Biochemist: The target is V-type ATP synthase subunit F from a Candidatus Bathyarchaeota archaeon.

Target: MPGRIVVIADEETCTLFRLAGIGETYSVADPGEARRIVEQLEKGEDYILALVSERIASSMEGFEDLAVNLKMVTLIAFPDRRGAPTKATDTLREIVKRAIGFEVAV

Starting nanobody: DVQLVESGGGSVQAGGSLRLSCAASGKTFTIMRMGWFRQAPGKEREGVAAGITKTGITYYADSVKGRFTVSLDNAENTVYLQMNSLKPEDTALYYCAAARVAILGSLLPEHYDYWGQGTQVTVSS

The predicted pose of the binder on its target:
Amino acid sequence: MPGRIVVIADEETCTLFRLAGIGETYSVADPGEARRIVEQLEKGEDYILALVSERIASSMEGFEDLAVNLKMVTLIAFPDRRGAPTKATDTLREIVKRAIGFEVAV
Amino acid sequence: DVQLVESGGGSVQAGGSLRLSCAASGKTFTIMRMGWFRQAPGKEREGVAAGITKTGITYYADSVKGRFTVSLDNAENTVYLQMNSLKPEDTALYYCAAARVAILGSLLPEHYDYWGQGTQVTVSS
């Protein structure tokens, strides 16, 4: 997983990611702001894995089309603390480990 | 659009192994997640295992961890489920599913957009 990992979520969730060691977070109030951030990240030079809270991703018009057309950014939605319950959802810390490969090199 | 075709089901004795395959066709470039569900008679469909196509990140239901392995072959648009140490409780109709959104950790049926017809797995004691 070369490049950078970024988080786009509400401030509470972004704080949790920073505590877990993911320092590049973008706290947003609405999906339009999230889309603009993704588009700006796409213009950069780095490959980026962007973790977007499911709440924001589900409310973003055209999320699927955006995800398909990006070259530098890979969009992955994640269940947030307030989001959809899942039986397979690990703790936020475990989700971060899986997203950045920590399970192999902690 | 997207079509999913499962194969590899069958009958096996407890402790045995089976490998399921699911080939996707159509607009496969839109698939961001593929996975496996199962449904036993009289029970609700439950998630088994899934993976995110672009990253290869996989996740499993607790009931199958350590026994089942999901893997993805993006070049062939195919997802596999290697099932080891099978138990009678694993007997079910197994469905392949795919989604247009990559959601980490989700094994909820409502998060999947495309479904196969299912392949039967029967584990006898």

Structural biologist: Every structure and binding verdict here is predicted by computation rather than measured.

Biochemist: Numbering each chain sequentially, we start with the binder's K54R, in CDR2. The lysine rests against target T74. Does the mutation help or harm binding?

Structural biologist: It is predicted to help, and this mutant becomes the incumbent. Arginine keeps the T74 contact and hydrogen-bonds to the backbone of target A67 and V68. Its broad guanidinium group probably reaches carbonyls that lysine's single amine cannot span.

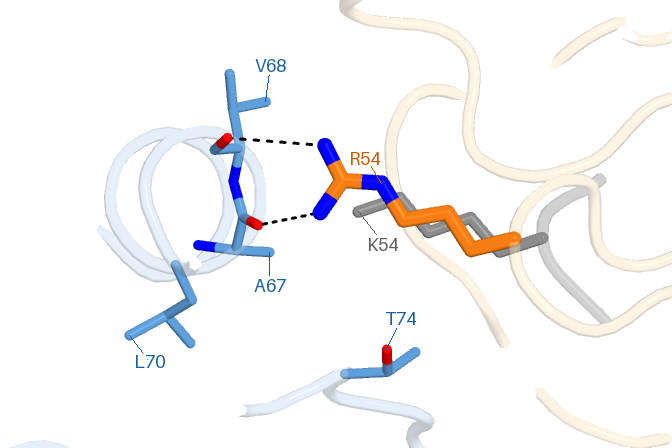
K54R, with the old side chain gray, the new one orange, and target A67, V68, L70 and T74 blue. In every panel, a dashed line is a polar contact in that particular model; a bond that most other predictions lack is treated as absent in the text.

Biochemist: R54I replaces that backbone-binding arginine. Does the binder become less sticky?

Structural biologist: Yes, far less, by prediction. No reliable binding pose emerges, plausibly because isoleucine is short and has no side-chain hydrogen-bond donor. Arginine stays.

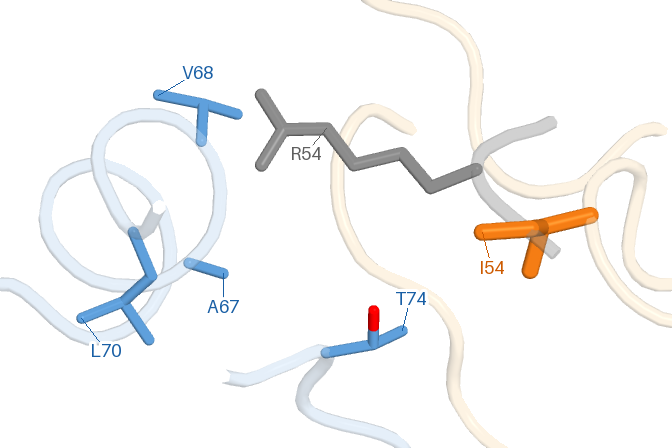
R54I beside target A67, V68, L70 and T74.

Biochemist: In the binder's CDR3, I103 grazes target E54 and A77, H111 grazes T86, and D113 has no steady partner. Where does I103Y/H111R/D113Q stand against the incumbent?

Structural biologist: Ahead in predicted binding, so all three carry forward. Y103 lies against target E54 and A77, R111 forms a salt bridge with E54, and Q113 remains unengaged. A broader side chain and more positive charge may suit this acidic patch, but no single mutation can take the credit.

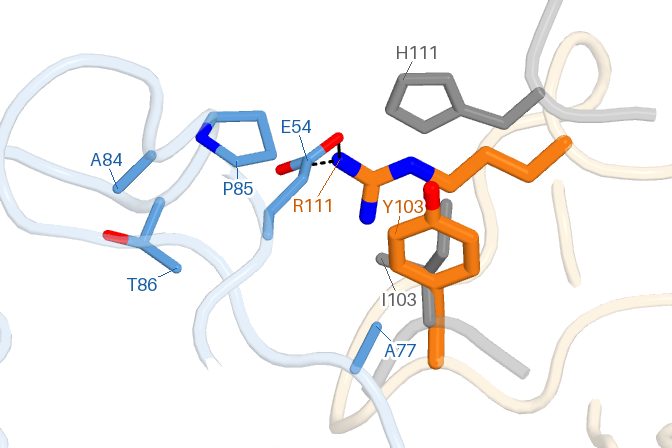
I103Y/H111R with target E54, A77 and T86.

Biochemist: Binder M32, in CDR1, sits against target A67 and V68. Is binding worse or better with M32L?

Structural biologist: Far worse, as modelled. The binder shifts, and leucine touches only V68. Flexible, unbranched methionine may fit this helical surface better.

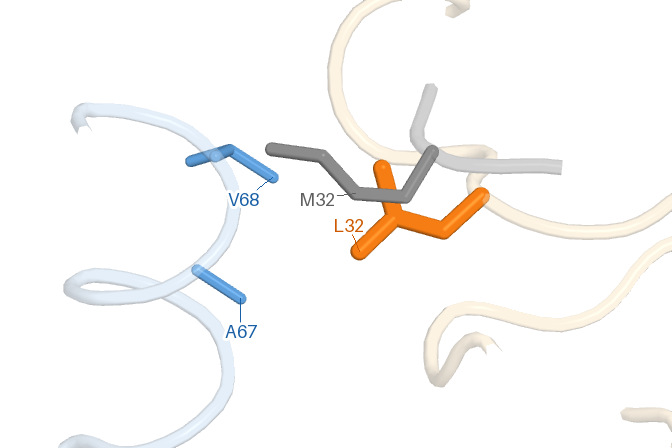
M32L beside target A67 and V68.

Biochemist: The binder's A99, in CDR3, has no lasting target contact. Does A99S help or harm?

Structural biologist: Neither, really, in the prediction, so alanine stays. Serine finds no partner either. Binder K65 no longer lies near the like-charged target R98, but that brings no evident gain.

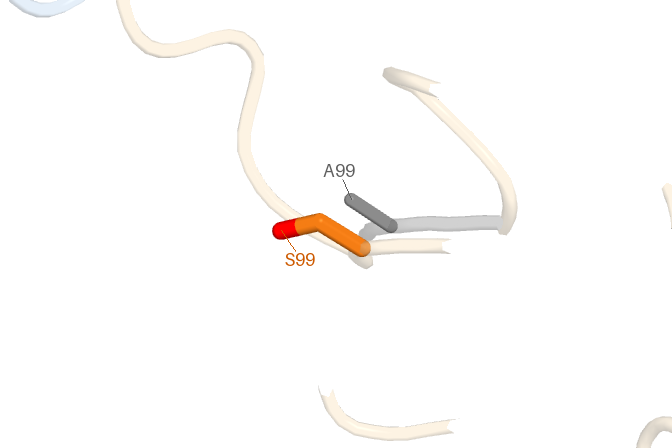
A99S, with no target residue close enough to draw.

Biochemist: In the incumbent, R54 hydrogen-bonds to the backbone of target A67, V68 and L70 and leans on T74. Is the R54S mutant less sticky?

Structural biologist: Yes, it is expected to be much less sticky, and it has no convincing pose. Serine can donate a hydrogen bond but is probably too short to reach those carbonyls.

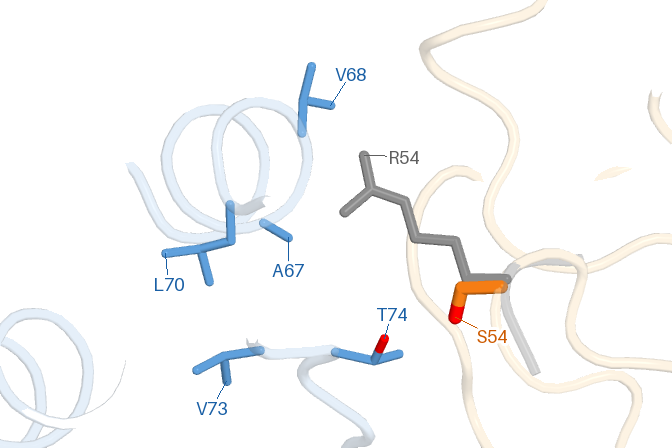
R54S laid onto the incumbent's pose, with target A67, V68, L70 and T74.

Biochemist: Binder T30 in CDR1 brushes target V68, I57 in CDR2 brushes target L49, I76 and A99, and Y103 presses on E54 and A77. Where does T30Q/I57N/Y103F stand?

Structural biologist: Far behind the incumbent in predicted binding, without a dependable pose. Putting polar asparagine beside hydrophobic residues could hurt, as could removing tyrosine's hydroxyl, but the three effects cannot be separated.

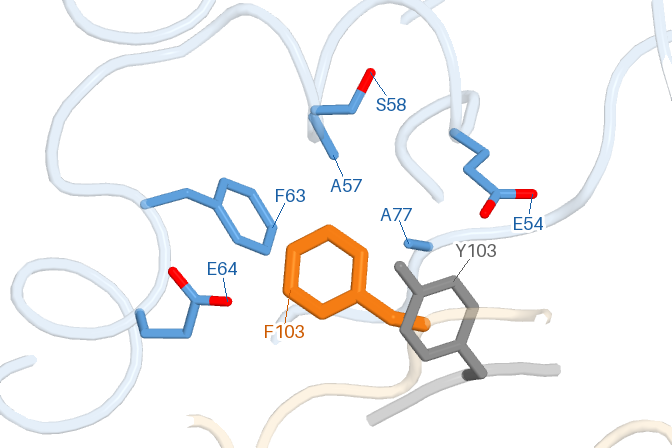
Y103F with target E54, F63, E64 and A77.

Biochemist: Binder T55 in CDR2 skims target L49 and T74. In CDR3, L104 nestles against target I76, F78 and A99 and shares a backbone hydrogen bond with A77, while G105 has no steady contact. Is T55G/L104V/G105R worse or better?

Structural biologist: Computed binding is much worse, and the binder cannot be placed with confidence. Valine may underfill the hydrophobic patch, or exchanging glycines may disturb the loops; no one cause is isolated.

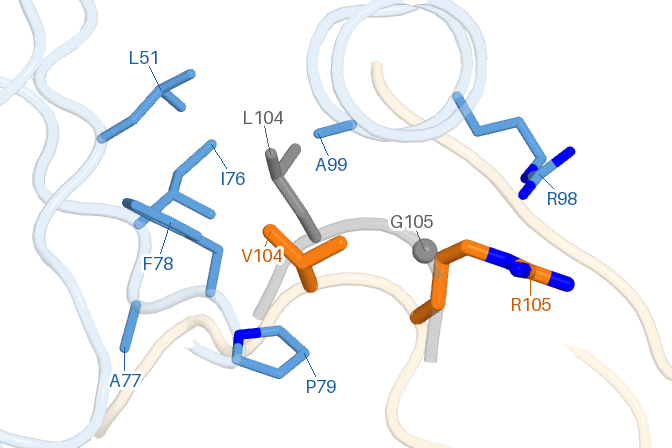
L104V/G105R with target I76, A77, F78 and A99.

Biochemist: R54L/I57Q/V101E changes the binder's backbone-binding arginine, the lightly engaged I57, and V101 in CDR3, which rests on target E64. Does it help or harm?

Structural biologist: It harms predicted binding greatly, leaving no trustworthy pose. Leucine cannot make arginine's hydrogen bonds, and the new glutamate would probably repel target E64, though each mutation's share is unknown.

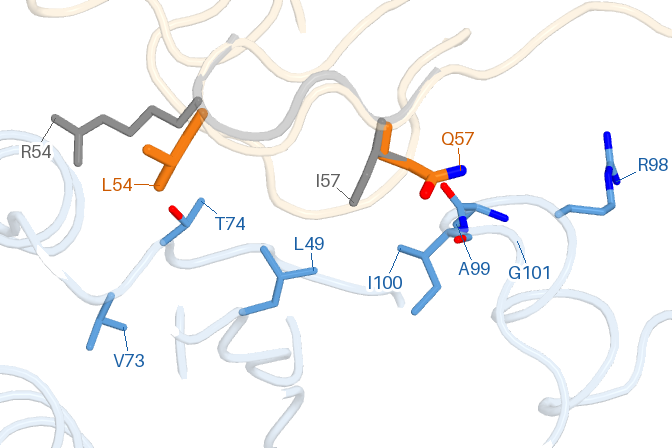
R54L/I57Q laid onto the incumbent's pose, with target L49, T74 and A99.

Biochemist: Take L104Y alone, replacing the binder leucine that meets target I76, F78 and A99. Is that less sticky?

Structural biologist: Yes, less sticky in the model. The backbone bond to target A77 survives, but the pose moves and tyrosine lies against target R98 instead. Binder M32 loses target A67, and binder K65 leaves R98's vicinity. The ring may be too bulky for leucine's place.

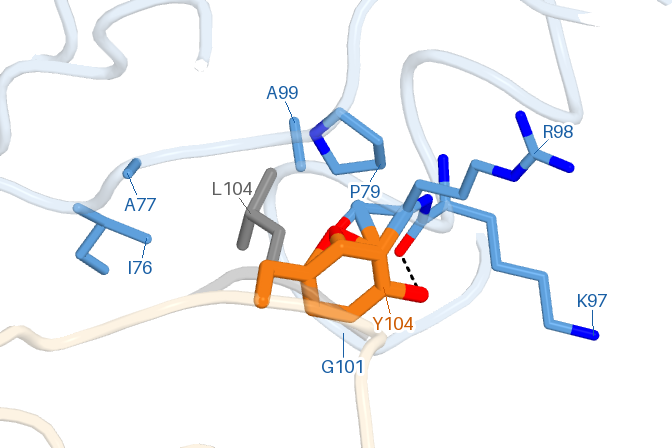
L104Y with target I76, A77 and R98.

Biochemist: Binder F29 in CDR1 touches target V68, M32 touches A67 and V68, and R54 bonds to their backbone. Where does F29I/M32N/R54Y stand?

Structural biologist: Far behind, by prediction, with no reliable pose. All three old residues hold the same helix end, so changing them together probably dismantles that grip.

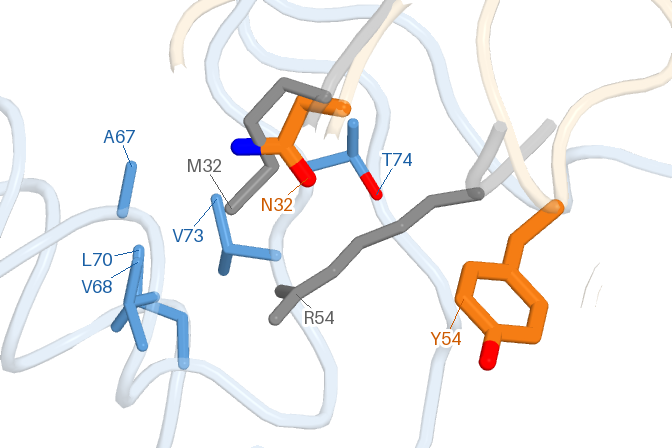
M32N/R54Y laid onto the incumbent's pose, with target A67, V68, L70 and T74.

Biochemist: And F29V alone, replacing the binder's ring on target V68: worse or better?

Structural biologist: Predicted binding is far worse. Valine makes no steady contact, and although binder T30 settles onto V68, M32 loses target A67. Hydrophobicity without phenylalanine's reach seems insufficient.

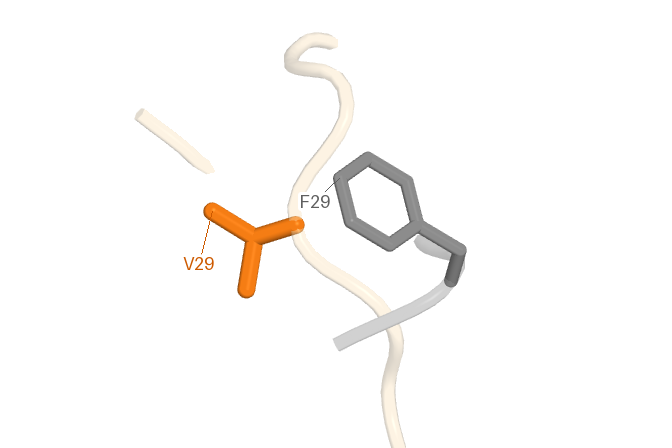
F29V, with the old binder laid onto the new pose and no target residue near enough to draw.

Biochemist: Binder R33, in CDR1, has no consistent target partner. Does R33Q help or harm?

Structural biologist: It helps in the prediction, giving a new incumbent. Glutamine has no steady partner either, so the contacts do not explain the gain.

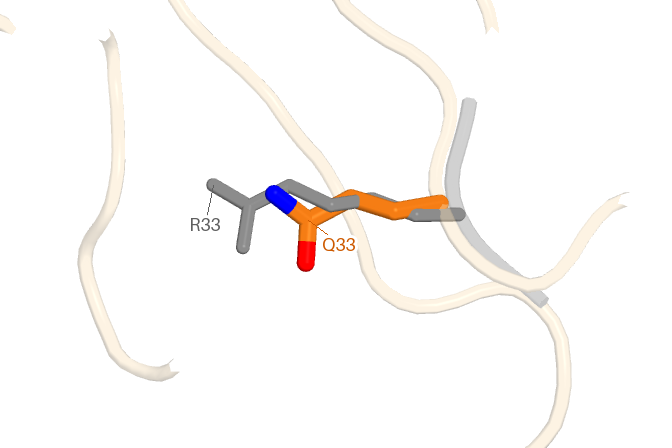
R33Q, with no target residue within drawing range.

Biochemist: T30S trims the binder threonine that grazes target V68. Is it less sticky?

Structural biologist: No, about equally sticky as modelled, and threonine stays. Serine grazes V68 too, suggesting that the methyl group adds little.

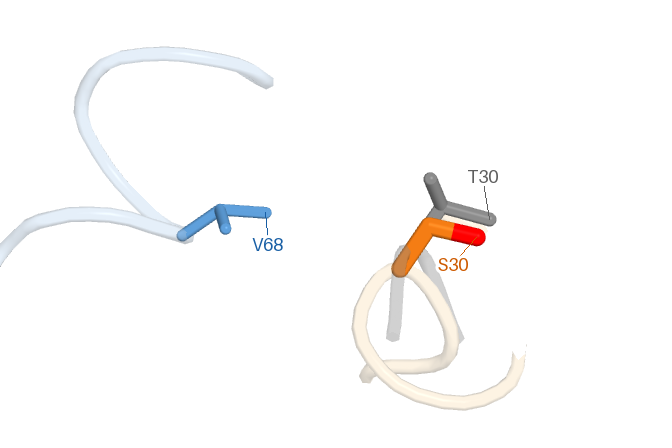
T30S beside target V68.

Biochemist: Binder R100, in CDR3, lies along target E64 and forms a salt bridge with it. Where does R100D stand?

Structural biologist: Behind the incumbent in computed binding. Aspartate makes only glancing contact with E64. The likely cost is exchanging an attractive charge pair for a repulsive one.

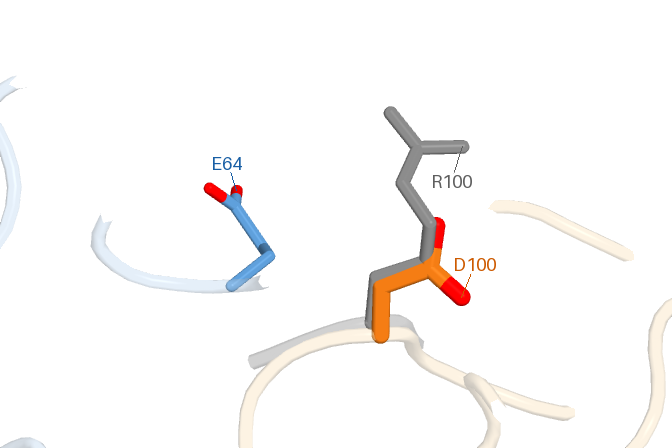
R100D beside target E64.

Biochemist: Binder T30 brushes target V68, M32 covers A67 and V68, and L108 in CDR3 has no steady contact in the incumbent. Is T30S/M32L/L108S worse or better?

Structural biologist: Worse, by prediction. S30 still brushes V68, L32 touches both A67 and V68, and S108 is unengaged, so no lost contact explains it. The single mutants make M32L the likeliest cause, although L108S is untested alone.

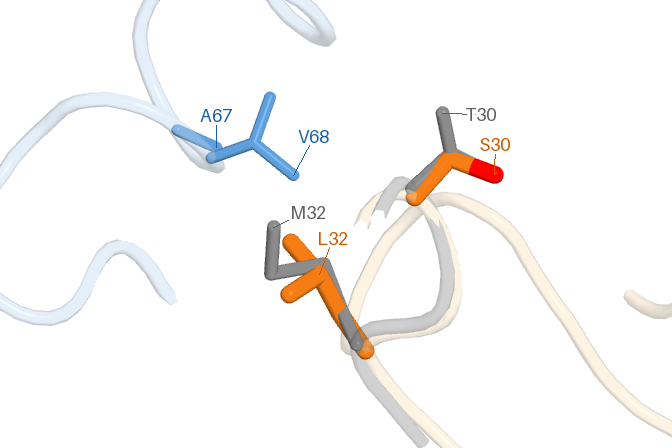
T30S/M32L with target A67 and V68.

Biochemist: With Q33 now in place, binder A99 still lacks a steady partner. Does A99S help or harm here?

Structural biologist: Neither, really; predicted binding is about level, and alanine stays. The pose shifts, but serine gains no lasting contact, which may be why either small residue serves.

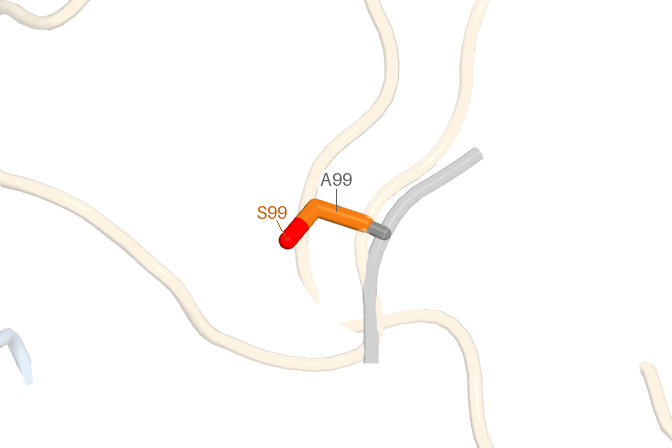
A99S, with no target residue near enough to show.

Biochemist: Which design comes out best overall?

Structural biologist: The one carrying R33Q/K54R/I103Y/H111R/D113Q. It is predicted to bind far better than the starting nanobody, with a confidently modelled interface.

Final sequence: DVQLVESGGGSVQAGGSLRLSCAASGKTFTIMQMGWFRQAPGKEREGVAAGITRTGITYYADSVKGRFTVSLDNAENTVYLQMNSLKPEDTALYYCAAARVAYLGSLLPERYQYWGQGTQVTVSS

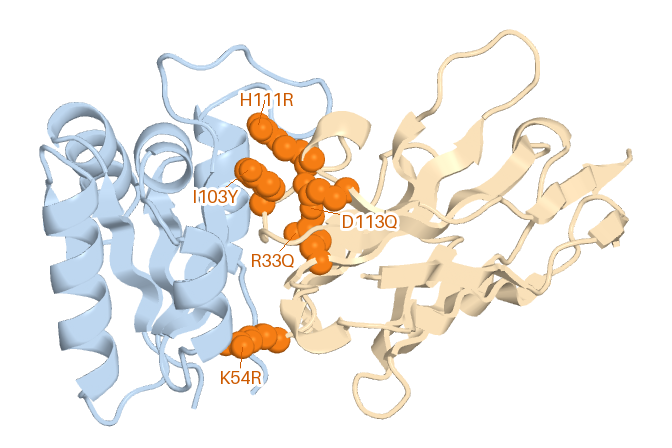
The final complex, with the target pale blue, the binder pale orange, and side chains that differ from the start as orange spheres.

Biochemist: What does this target want from a binder?

Structural biologist: The predictions favor a hold on three neighboring surfaces. At the helix end around target A67, V68 and L70, they favor a long hydrogen-bond donor at binder position 54, with arginine ahead of lysine, alongside a large aromatic at 29 and flexible methionine at 32.

Along the target's strand, binder A102 and L104 make backbone hydrogen bonds with A77. Leucine at 104 fits against target I76, F78 and I95, while binder I52 also covers I76.

At the target's acidic residues, the predictions favor positive partners: binder R100 for E64 and R111 for E54, with V101 and Y103 packing beside them. The support for Y103 and R111 comes as a package with Q113. Away from steady contact, glutamine is preferred to arginine at binder 33, and serine is tolerated at 99, as it is at the lightly touching 30.

For predicted binding, avoid short or hydrophobic residues at binder 54, valine at 29, leucine at 32, a bulky tyrosine at 104, and negative charge facing target E64.